Student: The target is a PemK/MazF family toxin from a type II toxin-antitoxin system in Bacillota. Its sequence is: MRLVAINTALLDKYKNDSEILTKSKRPYVLVIRLKYKAKKYDFAVPIRSNIPASAPKEQYFALPPRASTRPKNRHGLHYIKMFPVTKQYLVRYRTEGNAFALLIQNIIDKNQKKIVEHCQSYLNSYAKGNHPAFSTDIDYLISQLYPDSNSFTDS

The starting design is a 64-residue minibinder: MTAEEDMALFTRFLLILMRDEILEVLRDAERDGMSVETTLERIAAIIRQYMEAYEERLRQHLEQ

Computed backbone of the complex, before any changes:
């Protein structure tokens, strides 16, 4: 499980979902082979510096704060903002000479099993119709990423 | 890498980052004219949360 950035072409493809976070150069955690409605997908899970204090604890994995993290808020991996991704949209997140990125990579590696379990539990709940406020529209986003999954014609 | 070496590396980066984030709060305070009270509240929150991250990692290390 590794840090990635996301190509702006994918963010443009997802522009009709207002819950997609659009900040350029945002780090994401890539989580591969998650099950959703009997299929496997790869997901990008955003890291946010100001998750509101009111957010339920199960909706994020806490990380050490940034200077920009308000005292009442949390820096963290925000599960409900995840979106499907394919390899062509992945951009290497540079960690060399970046102490923050190295620390985050160490934390996510140490907690990999827990983070994967949280992501899978979220997707299972989402598939049953439990869509938290401010969550991304996973079904819509999959349809944008894989438009020909139900195609009537091949070209 | 040994568990002890991994823990030492984590602790070193945690301390470096905490220092750097506190320094950035101070730069923001000067730039934005933040009150002393607000600045201290932000620094205290950073220190508390970095200590929490250390304690969690230590717990994981000792449970092995």
């Amino acid at each position: 499980m590794r840090l990635v950035a996301i190509n702006t072409a994918l963010l443009d493809k997802y522009k009709n979902d207002s819950e997609i976070l659009t900040k350029s150069k945002r780090p994401y955690v890539l989580v591969i082979r998650l099950k959703y409605k009997a299929k496997k997908y790869d997901f990008a899970v955003p890291i946010r510096s100001n998750i509101p204090a009111s957010a339920p604890k199960e909706q994020y994995f806490a990380l050490p704060p940034r200077a920009s993290t308000r005292p009442k808020n949390r820096h963290g991996l925000h599960y409900i903002k995840m979106f499907p991704v394919t390899k062509q949209y992945l951009v290497r997140y540079r960690t060399e000479g970046n102490a923050f990125a190295l620390l985050i990579q160490n934390i996510i590696d140490k907690n990999q099993k827990k983070i994967v379990e949280h992501c899978q539990s979220y997707l299972n709940s989402y598939a049953k119709g439990n869509h938290p406020a401010f969550s991304t529209d996973i079904d819509y986003l999959i349809s944008q990423l894989y438009p020909d999954s139900n195609s009537f014609t091949d070209s | 890498m040994t568990a002890e070496e991994d823990m030492a590396l984590f602790t070193r980066f945690l301390l470096i980052l905490m220092r750097d984030e506190i320094l950035e709060v101070l730069r923001d305070a000067e730039r934005d004219g933040m009150s002393v009270e607000t600045t201290l509240e932000r620094i205290a929150a950073i220190i508390r949360q970095y200590m929490e991250a250390y304690e969690e990692r230590l717990r994981q290390h000792l449970e092995q």

Where does it sit on the toxin?

Tutor: Across a loop, roughly P64 to R74, and a helical surface from A99 to K114. All structures and binding outcomes here are computed, not measured. Binder helix 1 lays F10, F13, L14 and L17 against the target's helix, while its E21 forms a salt bridge with target R66. Binder helix 2 follows the loop past its prolines, then reaches target N106, K110 and N111.

Student: With the start as the running best, how does D6E fare?

Tutor: It comes out far behind in the prediction. Binder D6, in helix 1, only grazes target N106. Glutamate keeps the charge and adds one carbon, yet the binder can no longer be placed reliably. That slight contact doesn't explain the loss.

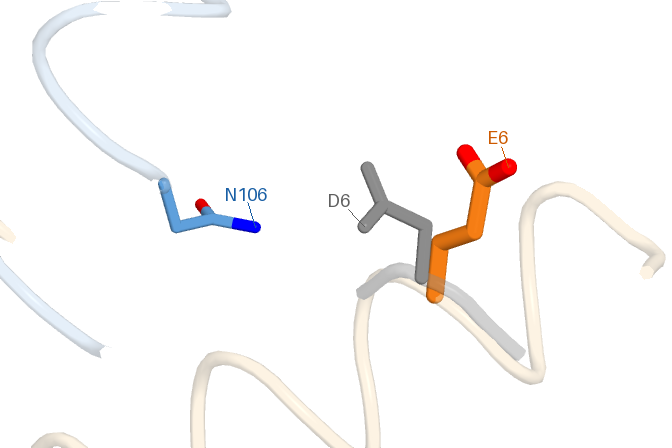
D6E overlaid on the earlier pose near target N106, with the old side chain gray, the new one orange and target residues blue. Each close-up shows one of several predicted models, with close polar atoms joined by dashes; some don't hold up in repeat predictions, and the text doesn't count them.

Student: What about F10A+E24S?

Tutor: Predicted binding is much weaker, and the binder's position becomes uncertain. Binder F10 rests against target L103 and I107, and binder E24 against target A67. Removing the ring plausibly uncovers a hydrophobic patch, but the two mutations' effects can't be separated.

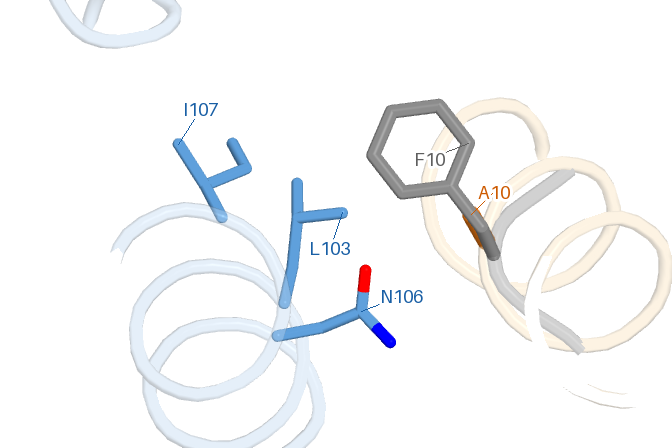
F10A overlaid on the earlier pose, with target L103, N106 and I107.

Student: And A53D+Q60S, in helix 2?

Tutor: That ranks far worse, with no dependable placement. Binder A53 lightly brushes target P64, and binder Q60 hydrogen-bonds to target N111. Aspartate may put charge beside a nonpolar ring, and serine may be too short to keep the bond.

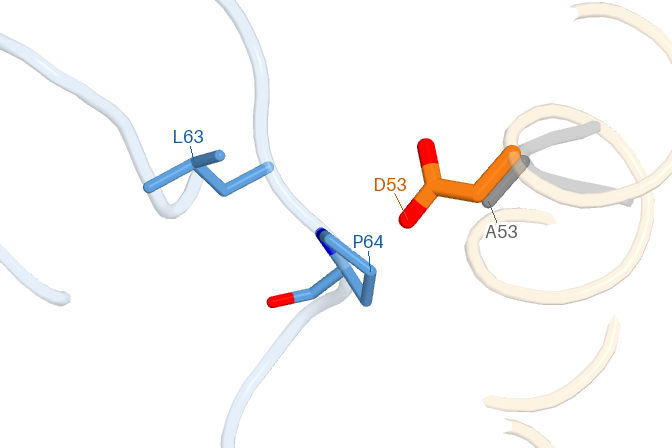
A53D overlaid on the earlier pose, beside target L63 and P64.

Student: What does Q49M do?

Tutor: Predicted affinity is far lower. Binder Q49, midway along helix 2, lies against target P65 and R74. Methionine is similar in size but lacks the amide, so polarity may matter here, though the new complex is too uncertain to show why.

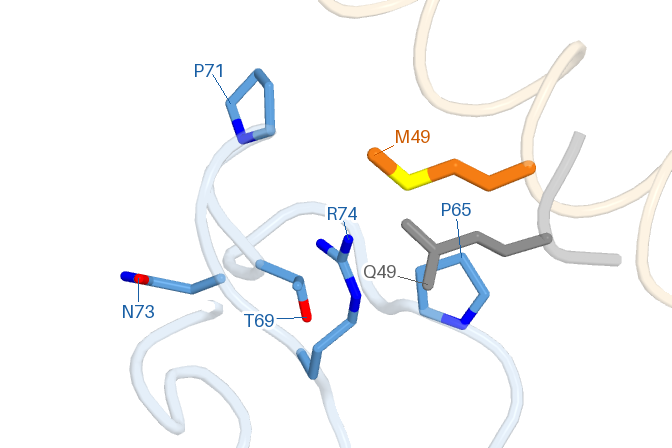
Q49M among target P65, P71 and R74.

Student: How about Q49Y?

Tutor: The calculation strongly disfavors it and finds no reliable arrangement. Tyrosine can hydrogen-bond, but its rigid ring may not fit where glutamine meets target P65 and R74.

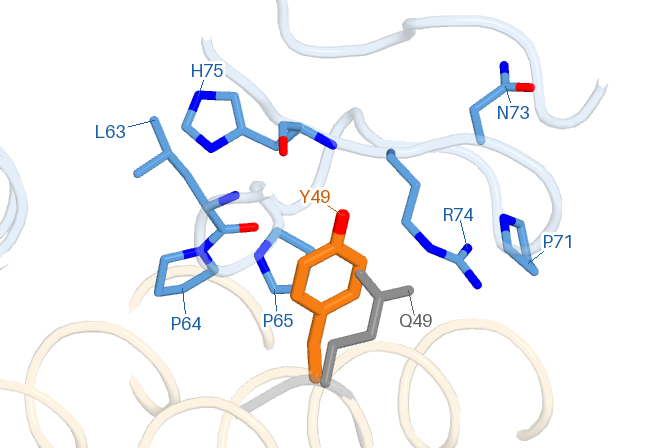
Q49Y overlaid on the earlier pose, with target P64, P65 and R74.

Student: And L14V+Q49W?

Tutor: This variant also ranks far worse, its placement unresolved. Binder L14 touches target L103, and valine is shorter and less suited to a helix. Tryptophan adds considerable bulk at the target loop. Either mutation could be responsible.

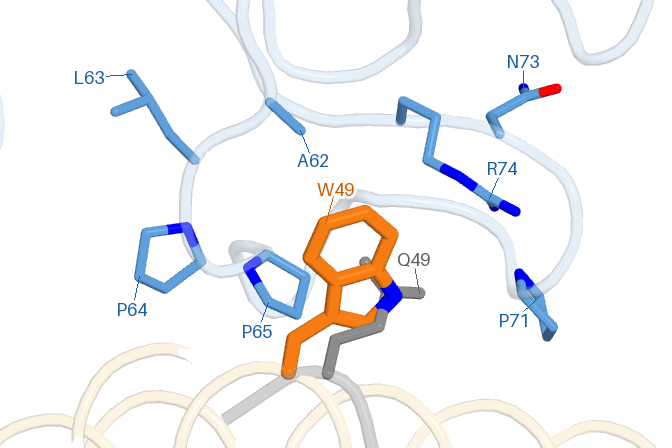
Q49W near target P64, P65 and R74.

Student: What happens with I46E?

Tutor: Predicted binding is far weaker, with no trustworthy geometry. Binder I46 makes a nonpolar contact with target P65. Burying a carboxylate there would probably cost it water without supplying a charged partner.

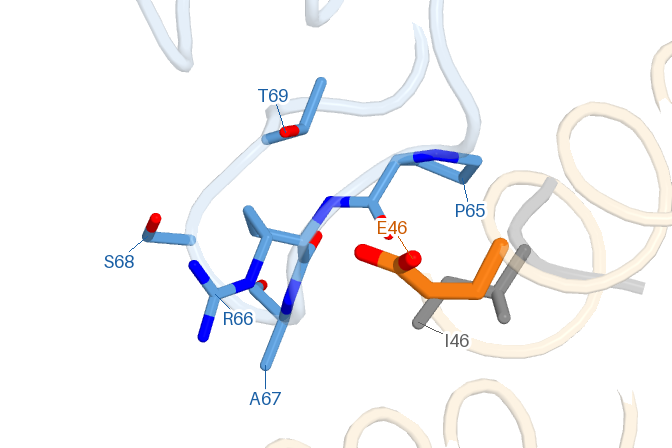
I46E overlaid on the earlier pose, alongside target P65, R66 and A67.

Student: How does F10W compare?

Tutor: It comes out far behind in the prediction, and its contacts can't be read reliably. Tryptophan is still aromatic, but its larger ring may not fit against target L103 and I107 as phenylalanine does.

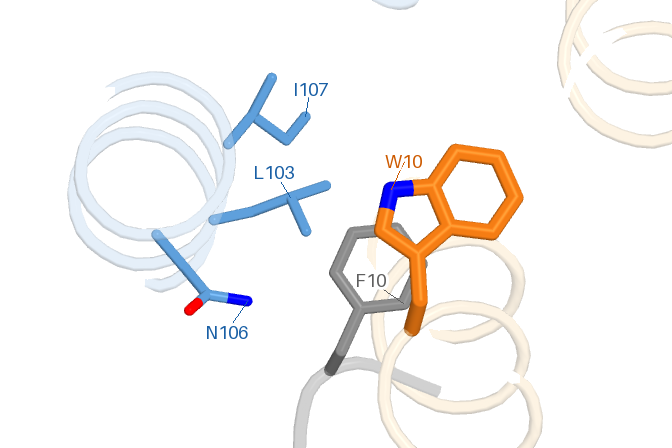
F10W facing target L103, N106 and I107.

Student: What about I16W?

Tutor: It ranks much worse, leaving the binder's position unclear. Binder I16, in helix 1, has no consistent target contact at this stage, so lost contacts offer no explanation.

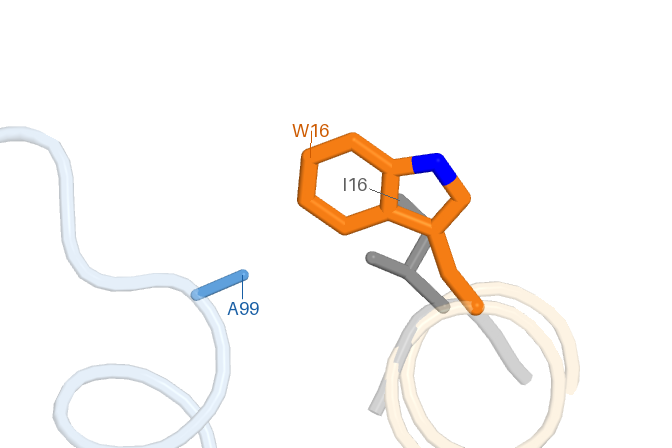
I16W near target A99.

Student: And Q64V, at the binder's C-terminus?

Tutor: Predicted affinity is much lower, again without a settled placement. Binder Q64 only skims target K110, too little to account for so large a change.

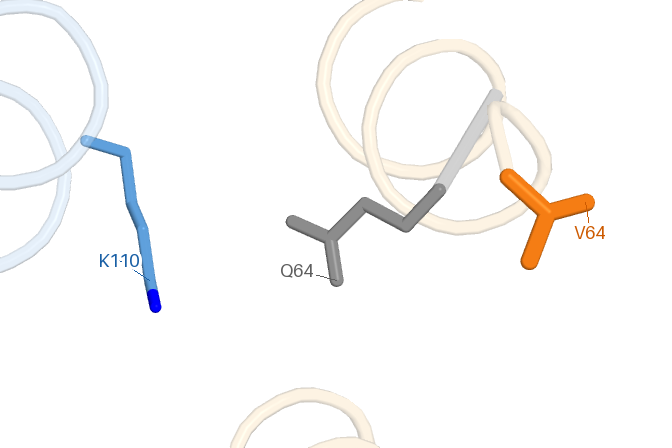
Q64V beside target K110.

Student: How does E24M fare?

Tutor: It ranks about the same, so the start remains the running best. Methionine leans on target A67 just as glutamate does, suggesting that this contact doesn't require a negative charge.

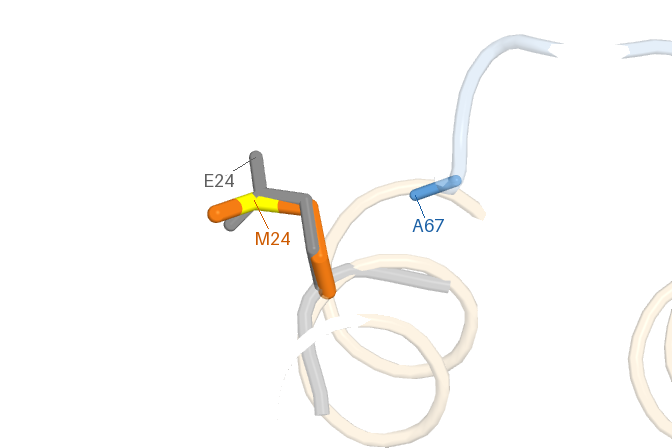
E24M next to target A67.

Student: What about F10D+Q49S?

Tutor: The pair is heavily disfavored by the calculation, and no clear binding mode emerges. Aspartate offers charge to the target's hydrophobic L103 and I107, while serine has less reach toward target P65 and R74. Both could hurt.

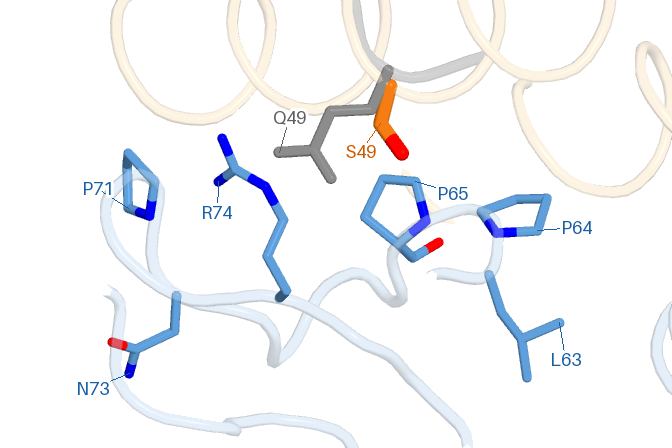
Q49S overlaid on the earlier pose, with target P65, P71 and R74.

Student: And A45F?

Tutor: Predicted binding is much stronger, and this becomes the running best. Binder A45, in helix 2, reaches only target P71, whereas phenylalanine spreads across P65, T69, R70 and P71. Aromatic faces pair well with proline rings, and this one probably fills space that alanine leaves empty. Binder I46 loses its contact with target P65, apparently an affordable trade.

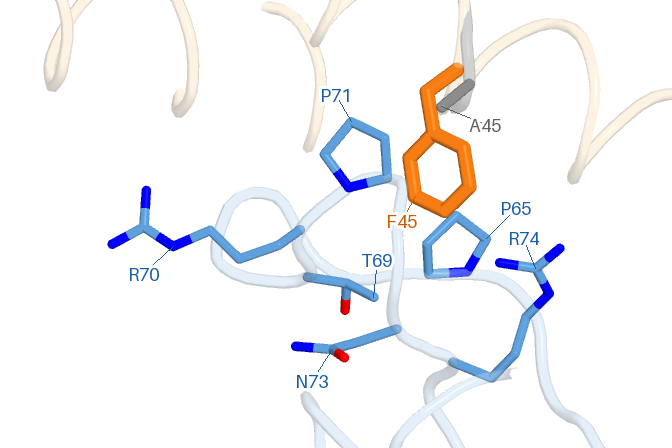
A45F among target P65, T69, R70 and P71.

Student: With F45 carried forward, what does L14I+F45I do?

Tutor: It ranks far worse than the running best and can't be positioned with confidence. Both sites stay hydrophobic, but isoleucine branches close to the backbone. That could disturb binder position 14 against target L103, or poorly replace the flat ring on the loop. This variant doesn't distinguish the two.

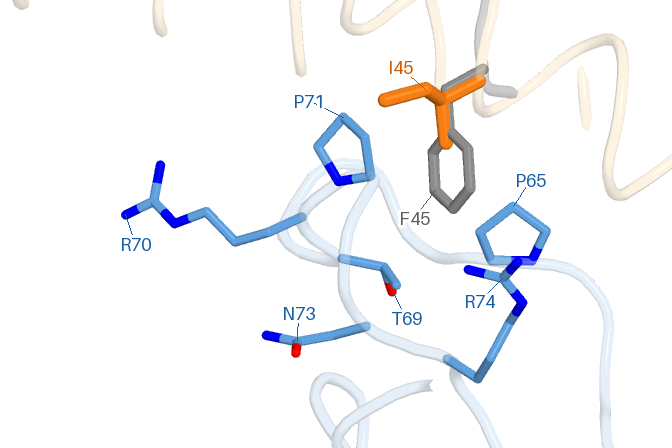
F45I overlaid on the earlier pose, with target P65, T69, R70 and P71.

Student: What about F45H?

Tutor: Predicted affinity is far lower. Histidine still meets target P65 and P71 but loses T69 and R70, and binder R42 loses its hydrogen bond to the backbone of target A67. A smaller, more polar ring seems to fill this site poorly.

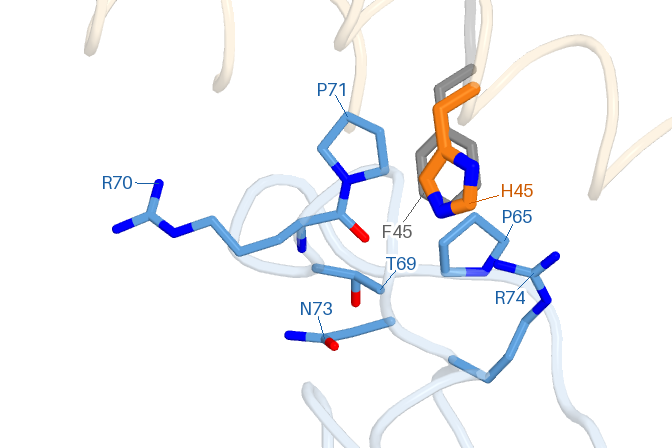
F45H with target P65, T69, R70 and P71.

Student: How does Q49R do?

Tutor: It comes out far behind in the prediction, with no dependable complex. In the running best, binder Q49 rests on target P65. Arginine might be repelled by nearby target R74, but uncharged replacements also rank far worse, so a need for glutamine's size and polarity is the broader inference.

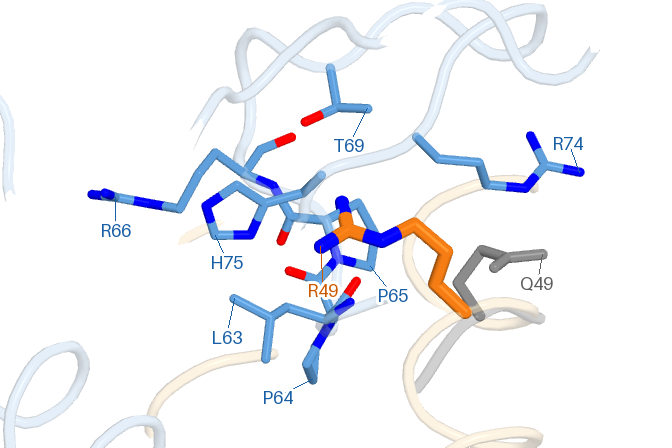
Q49R overlaid on the earlier pose, near target P65, R66 and R74.

Student: And R42A?

Tutor: The calculation strongly disfavors it, and the placement becomes doubtful. Binder R42 hydrogen-bonds to the backbone of target A67 and lies against P71. Alanine can't make that bond, and these contacts seem to outweigh arginine's closeness to the positive target R70.

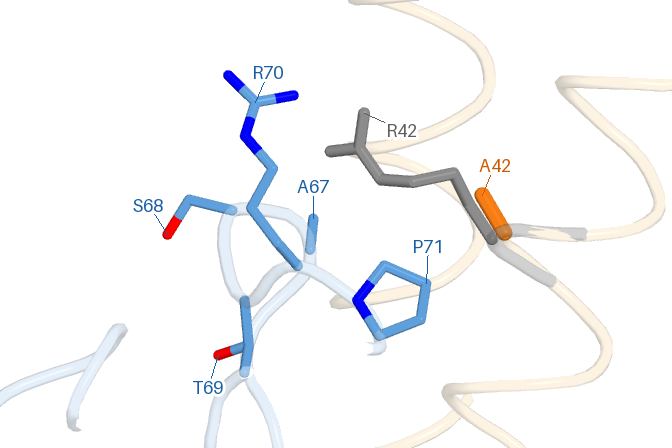
R42A overlaid on the earlier pose, with target A67, R70 and P71.

Student: What happens with F13L+D28E?

Tutor: It ranks far better and becomes the running best. Binder L13 keeps phenylalanine's contacts with target L102 and L103 and adds A99, perhaps fitting the helix more snugly. Binder E28 brushes target R70 as well as the A67 that aspartate grazes. Elsewhere, target K110 gains a contact with binder Q60 and is no longer close to the like-charged binder R57, though it loses a salt bridge with binder D6. Neither mutation can take the credit alone.

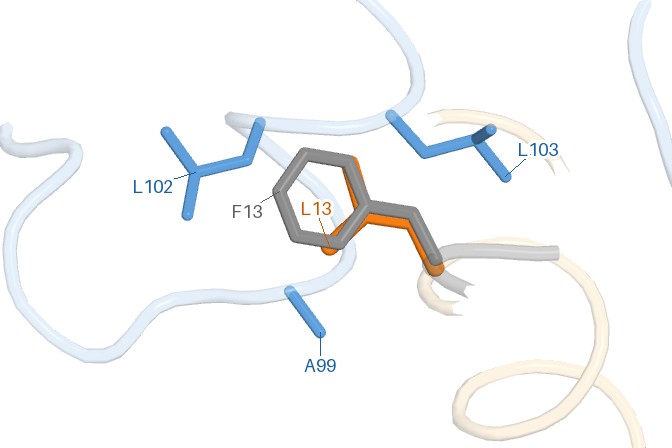
F13L against target A99, L102 and L103.

Student: Keeping those, how does L17A fare?

Tutor: Predicted binding is stronger, so it is carried forward. Binder L17 touches target A99, F100 and L103, while alanine keeps only F100. However, binder I16 now meets target A99, and binder E21 meets target F100. The smaller side chain may let its neighbors settle against the target helix.

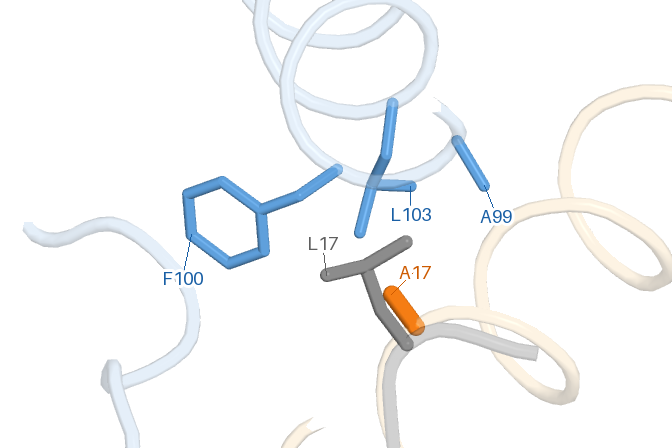
L17A facing target A99, F100 and L103.

Student: Which design ranks best overall?

Tutor: F13L+L17A+D28E+A45F, which ranks far better than the start and has a confidently predicted interface. Its sequence is: MTAEEDMALFTRLLLIAMRDEILEVLREAERDGMSVETTLERIAFIIRQYMEAYEERLRQHLEQ

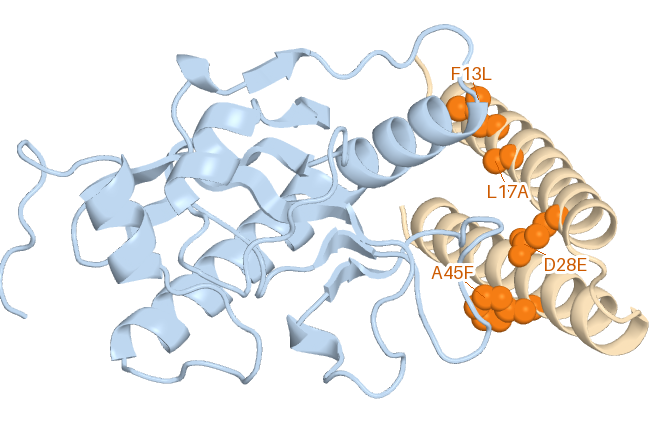
The whole final complex, with the target pale blue, the binder pale orange and side chains that differ from the start as orange spheres.

Student: So what does this target want from a binder?

Tutor: At the target loop, the predictions favor phenylalanine at binder position 45, spanning target P65 to P71, with binder Q49 and Y50 also against P65. Binder E21, R42 and Y50 hydrogen-bond to the loop's backbone. In the final complex, the acidic binder residues E21 and E28 form salt bridges with target R66 and R70, respectively.

At the target helix, they favor hydrophobic side chains of fitting size: binder F10, L13 and L14 around target L103, and a small alanine at binder position 17 facing target F100. The support for binder L13 and E28 comes only as a pair. Farther along, binder R57 and Q60 hydrogen-bond to target N106 and N111.

Binder position 24 tolerates methionine. The predictions argue against tryptophan at 10 or 16, histidine at 45, glutamate at 46, trimming R42 to alanine, and every tried replacement of Q49. They also disfavor D6E and Q64V, so a position with little contact isn't necessarily free to change.